# Side-chain changes in a nanobody modelled against a YbjN domain protein

A helical histidine, with glutamates close by on either side, marks the binding site on the YbjN domain-containing protein from Planctomycetota. Beside it lie strands of mixed polar and nonpolar character, and loops rich in acidic residues. All structures here are computed, so every effect on binding is a prediction and not a measurement.

Target sequence: MAMTFAELVGRIAEIGCDFRASREHNEVVVAVPTTHYIDPHDNEKSLLLHVMLQEEGRMLRICVPEVYAIGEFEHRGAMCEAMLAANWRVRVASYILDESDGEVRVVSDTPLEDGVATSKQLSRTLTLVAWTVDQFDPVIREAGKSGTIDFKAIDEQVRSEAPGPRRRKSRSKRERRELADLIKAAGGVEGLRKLLEDNNL

Starting nanobody sequence: QVQLVESGGGLVQPGGSLRLSCVDSRSTLRIYWMNWYRQAPGKERELVAALNFYGNTNYADSVKGRFTISRDNAKNTVYLQMRDLKPEDTAVYYCNLWRKSDFNSDPWGQGTQVTVSS

Here is the predicted structure of the unmutated complex.
């Protein structure tokens, strides 16, 4: 039994985020504030995430369309390389390019088949898609503008929590766990909670 | 404040064509959900056509193949091209355009009358 639109709306409502559902368009949109990314369509620090059931509920897509128009950037090759490097660092979300018109999207496609997406799965995926667009924007935009790709800056933000429970460097046990949780939250429920808390949601 | 203006209605013979327009003067922002509804006297308002940001469309069965919804984002205008009109298409037609700034509202226009009769 494939997931229904009504069930999708109910599961998103359980998350407690700002959303709007349209039965006429068979989609839900979720508003998420950002820290870095400025939406070129309204010049606000926010994203609209589009959540769609495709193939009669067998496929779930979460998408941010028109994240970039690659034709606006001088160093398109470097920008694409930066986006591929961002894809390497994230499990659930991917930058994709439509080469026919230069549109860059960030998408997450999840086959459901006879299953359903839970509120926790939706929450995690929404958070990671939004976080990906926001967190990597400075590096990707700079790559497109100057040809400079600086993944060490992004890696330090994401991986400043130690790569695992190794030798102590005067960090407390709690600090190391919090850092490990932040790394894991790049694709987990904790990331959504933190994103909501940081944006007073 | 919200100013959706439908136009292009009128009296037409069966088999004729009309193109409805919906203009939104509030904003130049991208329109994500675009709808045309209609309401005949004594009936409930019904969805006629829907178009989303990705170009996906949804049409009422009664108008499939005869009506086409489209947009011109540069003019903040949404169109409903109606062909092969029938008496049962007689109604007031309303547009509903939704964008990010409309997140918590449902803006509606005043409607435009379409009358199909001999």
């Amino acid at each position: 039994m494939a997931m229904t639109f009504a069930e999708l709306v109910g599961r998103i409502a359980e998350i407690g985020c700002d959303f709007r559902a349209s039965r006429e368009h068979n989609e839900v949109v979720v508003a998420v504030p950002t820290t870095h990314y400025i939406d070129p369509h309204d010049n606000e620090k926010s994203l609209l995430l589009h959540v769609m059931l495709q193939e009669e509920g067998r496929m779930l897509r979460i998408c941010v369309p028109e994240v970039y128009a690659i034709g606006e950037f001088e160093h398109r090759g470097a920008m694409c390389e930066a986006m591929l490097a961002a894809n390497w660092r994230v499990r659930v979300a991917s930058y994709i390019l439509d080469e026919s018109d230069g549109e860059v999207r960030v998408v997450s496609d999840t086959p459901l088949e006879d299953g359903v997406a839970t509120s926790k799965q939706l929450s995690r995926t929404l958070t990671l898609v939004a976080w990906t667009v926001d967190q990597f924007d400075p590096v990707i935009r700079e790559a497109g503008k100057s040809g400079t790709i600086d993944f060490k800056a992004i890696d330090e933000q994401v991986r400043s929590e130690a790569p695992g429970p190794r030798r102590r460097k005067s960090r407390s046990k709690r600090e190391r766990r919090e850092l490990a949780d932040l790394i894991k939250a790049a694709g987990g429920v904790e990331g959504l909670r933190k994103l909501l808390e940081d944006n007073n949601l | 404040q919200v100013q959706l203006v439908e136009s292009g209605g009128g009296l037409v013979q069966p088999g004729g064509s009309l193109r409805l327009s919906c203009v939104d003067s509030r904003s130049t922002l991208r329109i994500y959900w675009m709808n045309w509804y209609r309401q005949a006297p004594g009936k409930e308002r019904e969805l006629v056509a829907a178009l989303n940001f990705y170009g996906n469309t949804n049409y009422a069965d009664s108008v499939k193949g005869r009506f086409t919804i489209s947009r011109d984002n540069a003019k903040n205008t949404v169109y409903l091209q109606m062909r092969d009109l029938k008496p049962e298409d007689t109604a007031v037609y309303y547009c509903n355009l939704w964008r990010k700034s409309d997140f918590n509202s449902d803006p509606w226009g005043q409607g435009t009358q379409v009358t199909v009769s001999s």

Numbering is sequential along each chain and follows no antibody scheme. Each round mutates the binder and compares it with the parent, the best design up to that point. CDR1, CDR2 and CDR3 are the nanobody's binding loops.

1. With asparagine 35 to tyrosine (CDR1) and phenylalanine 53 to tryptophan (CDR2), the variant is predicted to bind far less tightly than the parent. Asn35 hydrogen-bonds to target His25, whereas the bulkier tyrosine bonds to target Ser22. Trp53 only grazes the target's Pro65–Glu66 loop, where phenylalanine rests, and binder links to target Glu24 and Arg20 disappear. The share of each mutation is unresolved, and neither is kept.

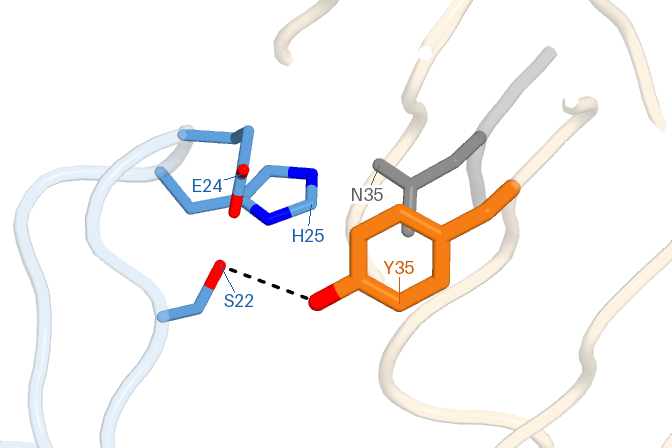
Asparagine 35 to tyrosine near target Ser22, Glu24 and His25, with the old side chain gray, the new one orange and target residues blue. Each close-up shows one of several predicted models, with close polar atoms joined by dashes; the description keeps to bonds found in a majority of the models.

2. Lysine 100 to arginine with aspartate 106 to glutamate, both in CDR3, disfavors predicted binding. Lys100 forms salt bridges with target Asp39 and Asp42, which arginine loses despite having the same charge. Glu106 preserves the salt bridge to target Arg20. The compact lysine tip may fit the acidic loop better, although the mutations are not tested separately. The parent stays.

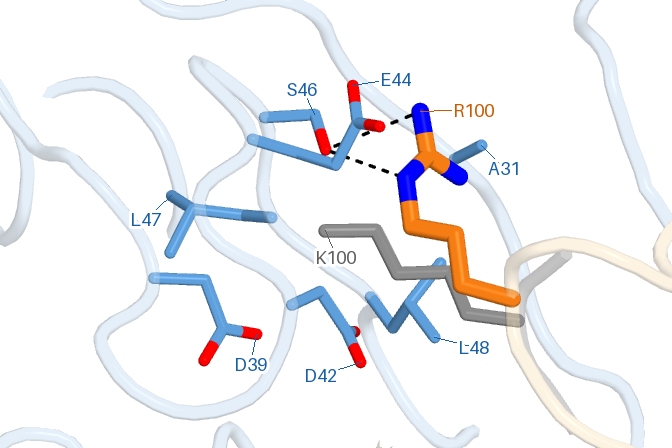
Lysine 100 to arginine among target Asp39, Asp42, Ser46 and Leu48.

3. Phenylalanine 53 to tryptophan with aspartate 102 to glutamine (CDR3) is expected to leave the strength of the complex about unchanged. This time tryptophan lies against target Pro65 and Glu66 as phenylalanine does, while residue 102 remains marginal to target Arg20. This tolerance suggests that Tyr35 is the likelier liability in round 1. The parent is retained.

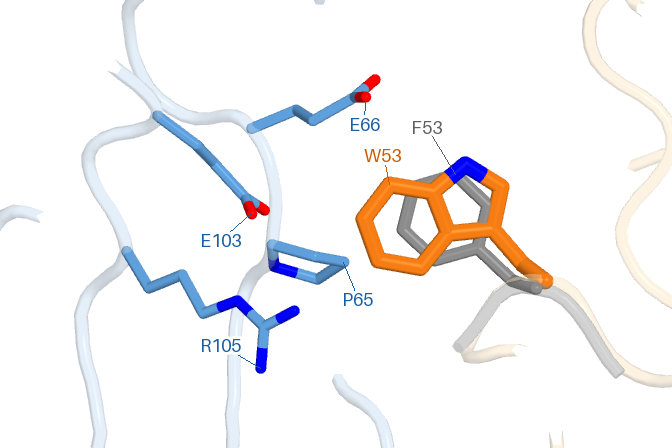
Phenylalanine 53 to tryptophan beside target Pro65 and Glu66.

4. Tryptophan 33 to serine (CDR1) with serine 105 to glutamine (CDR3) greatly reduces predicted affinity, and the variant has no reliable placement on the target. In the parent, Trp33 covers target Arg20, Ala21, Ser22, His25 and Val29 and hydrogen-bonds to Glu27. Ser105 bonds to target Arg20 only through its backbone. Losing the broad indole ring is the more plausible cause, though it is not isolated. Both mutations are dropped.

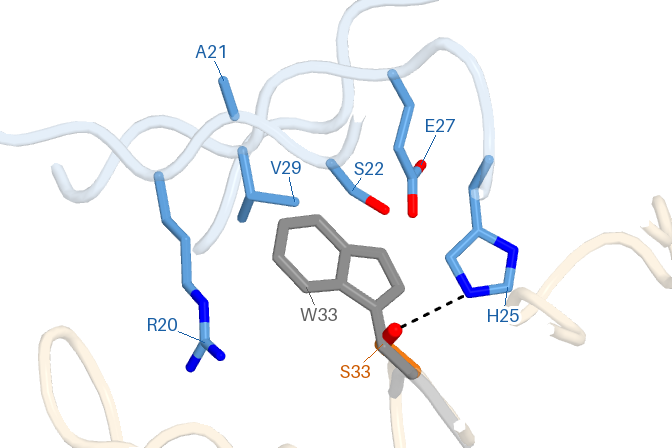
Tryptophan 33 to serine against target Arg20, Ser22, His25, Glu27 and Val29.

5. The leucine 51 to aspartate variant (CDR2) is computed to bind less tightly than the parent. Leucine scarcely reaches target His25, and aspartate adds a backbone hydrogen bond to it, so the contacts do not explain the loss. This position usually faces a nanobody's core, where a charge could unsettle the loop. Leucine stays.

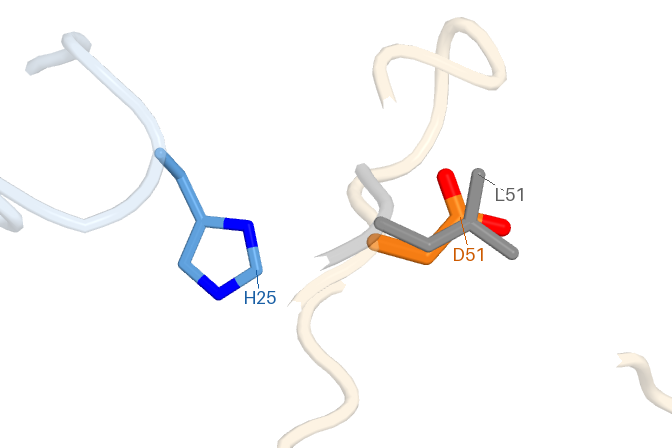
Leucine 51 to aspartate near target His25.

6. Phenylalanine 53 to tyrosine favors predicted binding. The ring stays against target Pro65 and Glu66, and the side chain now hydrogen-bonds to target Glu103. The binder's Met34 and Leu51 also gain backbone bonds to target His25. A hydroxyl donor on an already seated ring appears to suit this acidic patch. The variant becomes the parent.

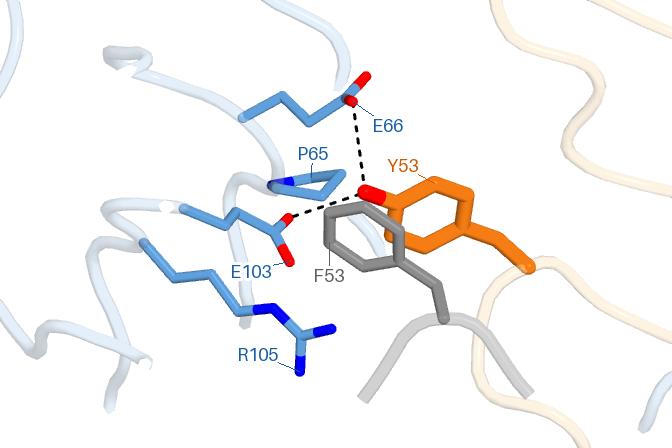
Tyrosine replacing phenylalanine 53 beside target Pro65, Glu66 and Glu103.

7. Phenylalanine 103 to glycine (CDR3) is expected to weaken the complex. The ring spans target Asp18, Phe19, Arg20, Val29, Ala31 and Leu48, while glycine retains only the backbone hydrogen bond to Arg20. That bond apparently cannot compensate for uncovering the strand surface, and the mutation is discarded.

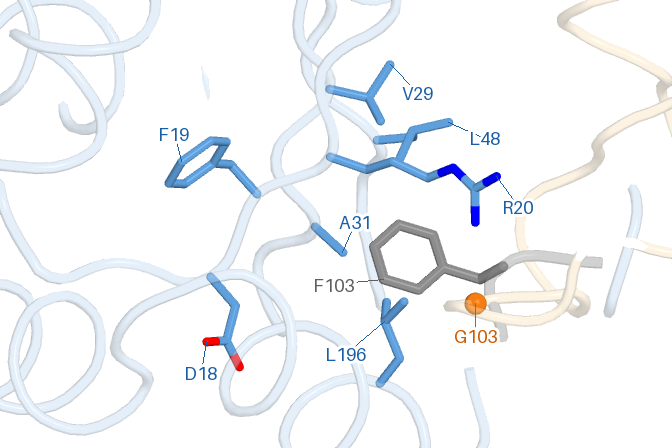
Phenylalanine 103 to glycine over target Asp18, Phe19, Arg20, Ala31 and Leu48.

8. The phenylalanine 103 to tyrosine substitution enhances predicted affinity. Tyrosine keeps most of the ring contacts and the backbone bond to target Arg20. It adds hydrogen bonds to target Asp18 and to the backbone of Asp18 and Phe19, so the hydroxyl probably satisfies polar groups at the edge of this patch. The new parent carries both Tyr53 and Tyr103.

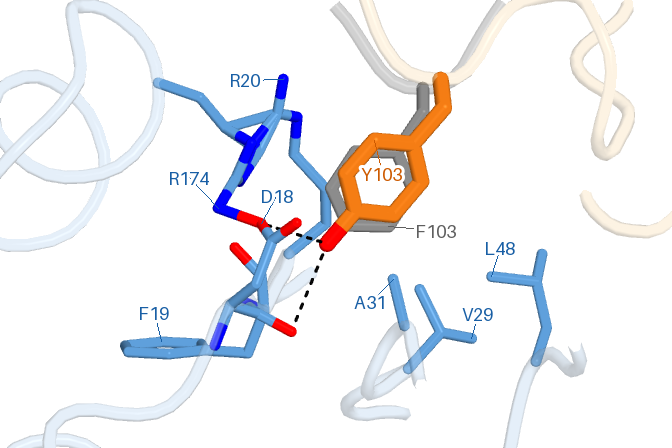
Phenylalanine 103 to tyrosine next to target Asp18, Phe19 and Arg20.

9. With tryptophan 98 to arginine (CDR3), the complex is predicted to be far weaker than the parent's, and modelling finds no dependable binding orientation. Trp98 rests against target Val29 and Leu48. A flexible, charged side chain is probably a poor match for these nonpolar residues, particularly with target Arg20 nearby. Tryptophan remains.

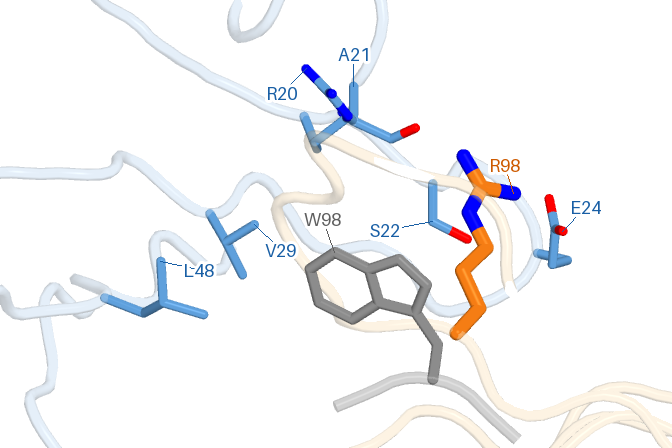
Tryptophan 98 to arginine, laid onto the parent's pose, near target Arg20, Val29 and Leu48.

10. Tyrosine 54 to leucine in CDR2 disfavors binding in the model. Tyrosine contacts target Glu27, Met52, Cys63 and Arg105 and hydrogen-bonds to His50, whereas leucine only brushes Met52 and Arg105. It seems to lack both the reach and the polar group that this surface rewards. The parent is unchanged.

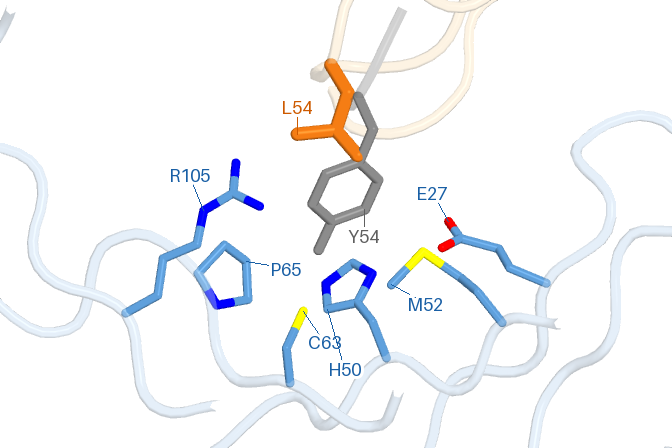
Tyrosine 54 to leucine facing target His50, Met52, Cys63 and Arg105.

11. Tyrosine 54 to proline is expected to weaken the complex greatly. Proline touches target His50 and Met52 and makes a backbone bond to Arg105, but gives up Glu27, Cys63 and the hydrogen bond to His50. The binder's Arg30 also loses its bonds to the backbone of target Pro65 and Glu66. Proline's rigidity may distort the loop, compounding the loss of the aromatic ring. Tyrosine is retained.

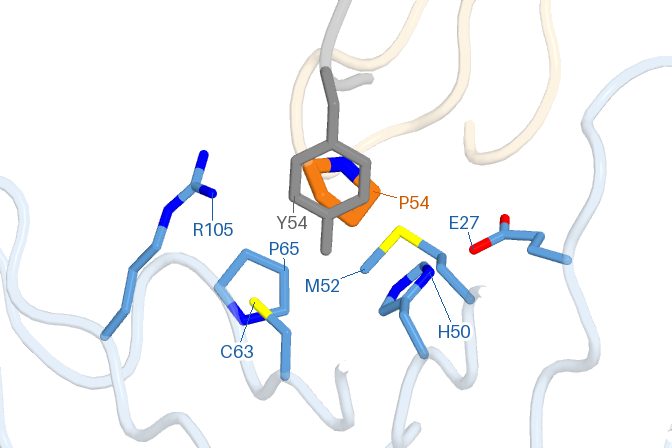
Tyrosine 54 to proline near target Glu27, His50, Met52 and Arg105.

12. The tyrosine 32 to leucine substitution (CDR1) reduces computed affinity. Tyrosine bridges target Leu48, His50 and Pro65, while leucine reaches only His50. The binder's nearby Arg30 also loses its links to target Asp39, His41 and the Glu66 backbone. The longer, flat side chain may both cover the strand and brace CDR1. The mutation is not kept.

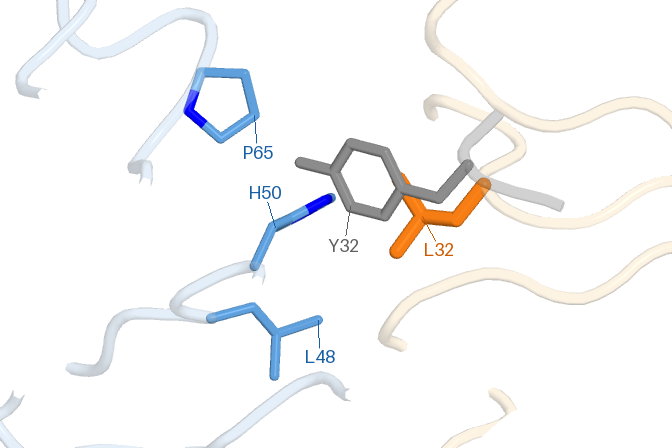
Tyrosine 32 to leucine beside target Leu48, His50 and Pro65.

13. The asparagine 52 to aspartate variant (CDR2) is predicted to bind much less tightly than the parent, with no trustworthy model of the complex. Asn52 lies against target His25 and hydrogen-bonds to Glu27. Aspartate is nearly the same shape but replaces the amide donor with a negative charge, which probably repels the glutamate. Asparagine stays.

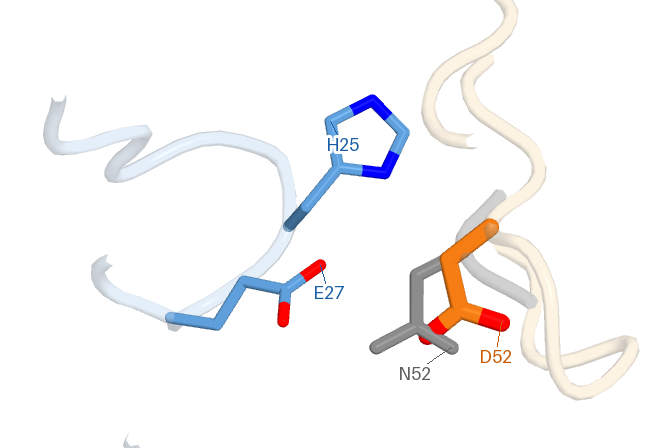
Asparagine 52 to aspartate next to target His25 and Glu27.

14. Tyrosine 103 to leucine strongly disfavors predicted binding. Leucine still touches target Asp18, Phe19 and Arg20, but loses Ala31, Leu48 and all of tyrosine's hydrogen bonds. Nonpolar bulk alone seems insufficient where a flat ring can span the strands. The parent stands.

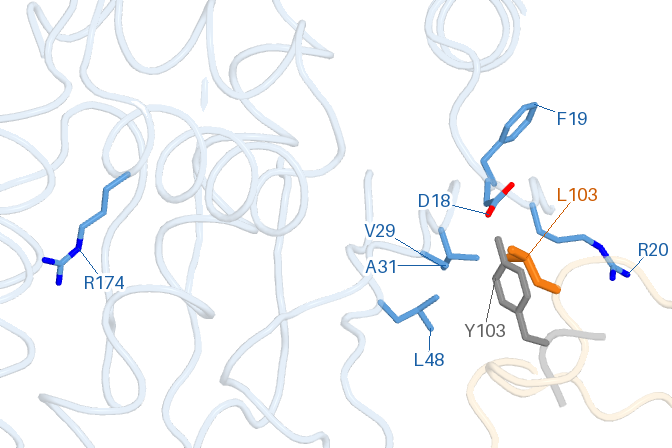
Tyrosine 103 to leucine over target Asp18, Phe19, Arg20, Ala31 and Leu48.

15. Tyrosine 103 to glutamate is expected to weaken the complex severely, and the binder's position becomes uncertain. The mutation removes the ring and would bring a carboxylate toward target Asp18 and the backbone groups that bond to tyrosine. Any attraction to target Arg20 apparently fails to offset this. Tyrosine is kept.

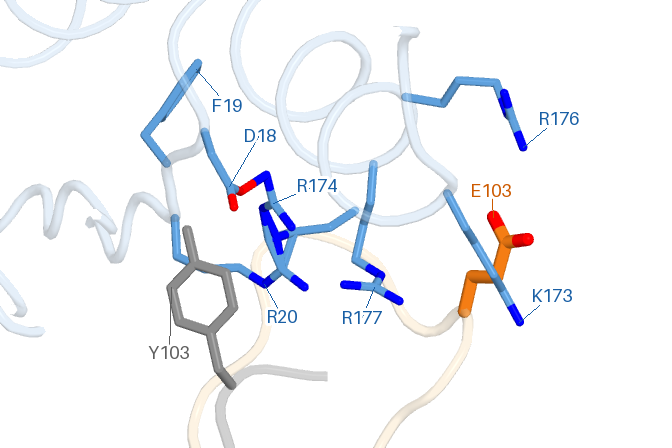
Tyrosine 103 to glutamate, laid onto the parent's pose, near target Asp18, Phe19 and Arg20.

16. The tyrosine 53 to serine substitution greatly reduces predicted affinity. In this parent, Tyr53 leans on target Pro65 and Glu66 and hydrogen-bonds to Glu66 and Glu103. Serine makes no persistent contact with the target. A hydroxyl seems useful here only when a ring carries it far enough and supplies packing of its own. The parent is retained.

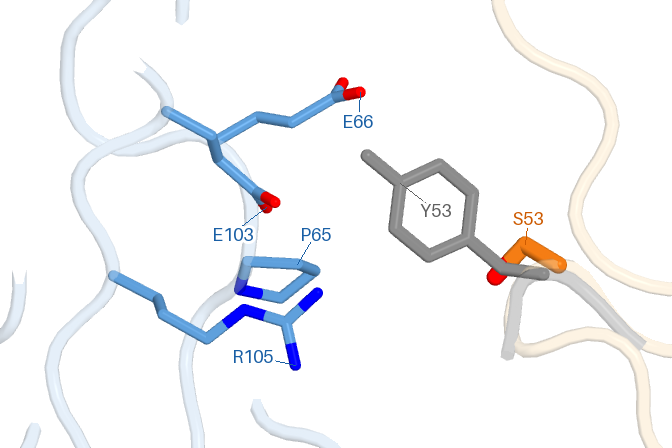
Tyrosine 53 to serine facing target Pro65, Glu66 and Glu103.

17. With arginine 30 to serine (CDR1) and tyrosine 54 to tryptophan, the variant is predicted to bind more tightly than the parent. Serine gives up arginine's salt bridges to target Asp39 and Glu66 and its bond to His41, leaving a hydrogen bond to Glu66. Trp54 covers target His50, Met52, Cys63 and Arg105, extends to Pro65, and hydrogen-bonds to Glu27 instead of His50. The larger ring may outweigh the lost salt bridges, but neither mutation is tested alone. Both pass into the new parent.

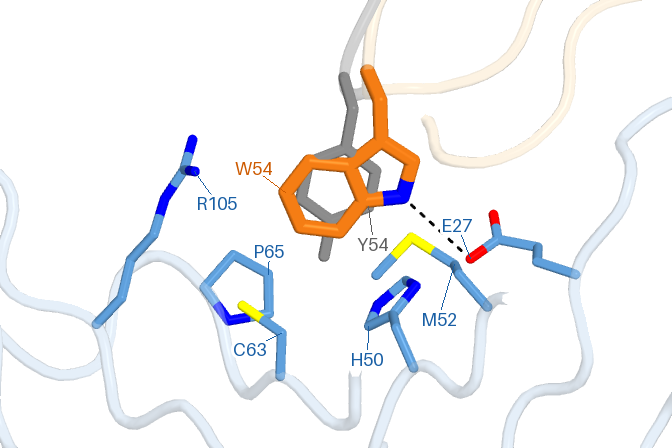
Tyrosine 54 to tryptophan among target Glu27, His50, Met52, Cys63, Pro65 and Arg105.

18. Tryptophan 54 to tyrosine with tyrosine 103 to phenylalanine disfavors predicted binding. Tyr54 regains the bond to target His50 but loses Glu27 and Pro65. Phe103 keeps the ring contacts without the hydrogen bonds to target Asp18 and Phe19. Round 8 suggests that the missing hydroxyl accounts for some of the loss, leaving the contribution of position 54 uncertain. Neither reversion is kept.

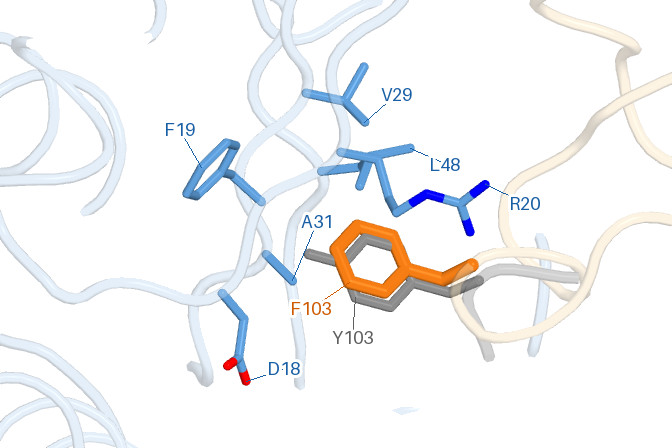
Tyrosine 103 to phenylalanine over target Asp18, Phe19, Arg20, Val29 and Leu48.

The best design overall comes from round 17 and differs from the start at Ser30, Tyr53, Trp54 and Tyr103. Its interface is modelled with confidence, and it is predicted to bind far more tightly than the starting nanobody.

Final nanobody sequence: QVQLVESGGGLVQPGGSLRLSCVDSRSTLSIYWMNWYRQAPGKERELVAALNYWGNTNYADSVKGRFTISRDNAKNTVYLQMRDLKPEDTAVYYCNLWRKSDYNSDPWGQGTQVTVSS

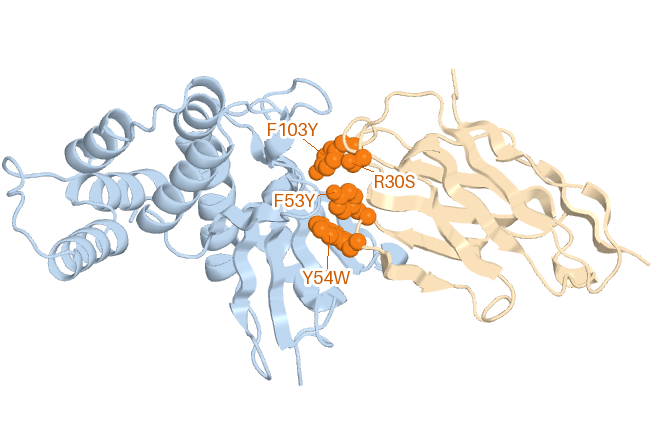
The whole final complex, with the target pale blue, the binder pale orange and side chains that differ from the start as orange spheres.

For this target, the predictions favor broad aromatic side chains whose hydrogen-bond donors reach acidic groups. Binder position 103 prefers tyrosine, covering the strands and bonding to target Asp18 and Phe19. Position 53 prefers tyrosine against target Pro65 and Glu66. Position 54 suits a large polar aromatic over target His50, Met52 and Cys63, with tryptophan in the best design, alongside Ser30. Binder Tyr32 and Trp98 are best retained against the strands, and probably Trp33 too.

Among the polar positions, the models favor a neutral amide at binder position 52, near target His25 and Glu27. Evidence from paired mutations tentatively supports keeping binder Asn35 at target His25 and binder Lys100 at target Asp39 and Asp42. They disfavor small or aliphatic replacements for the binder's interface rings, proline at 54, arginine at 98, and acidic side chains at 51, 52 or 103.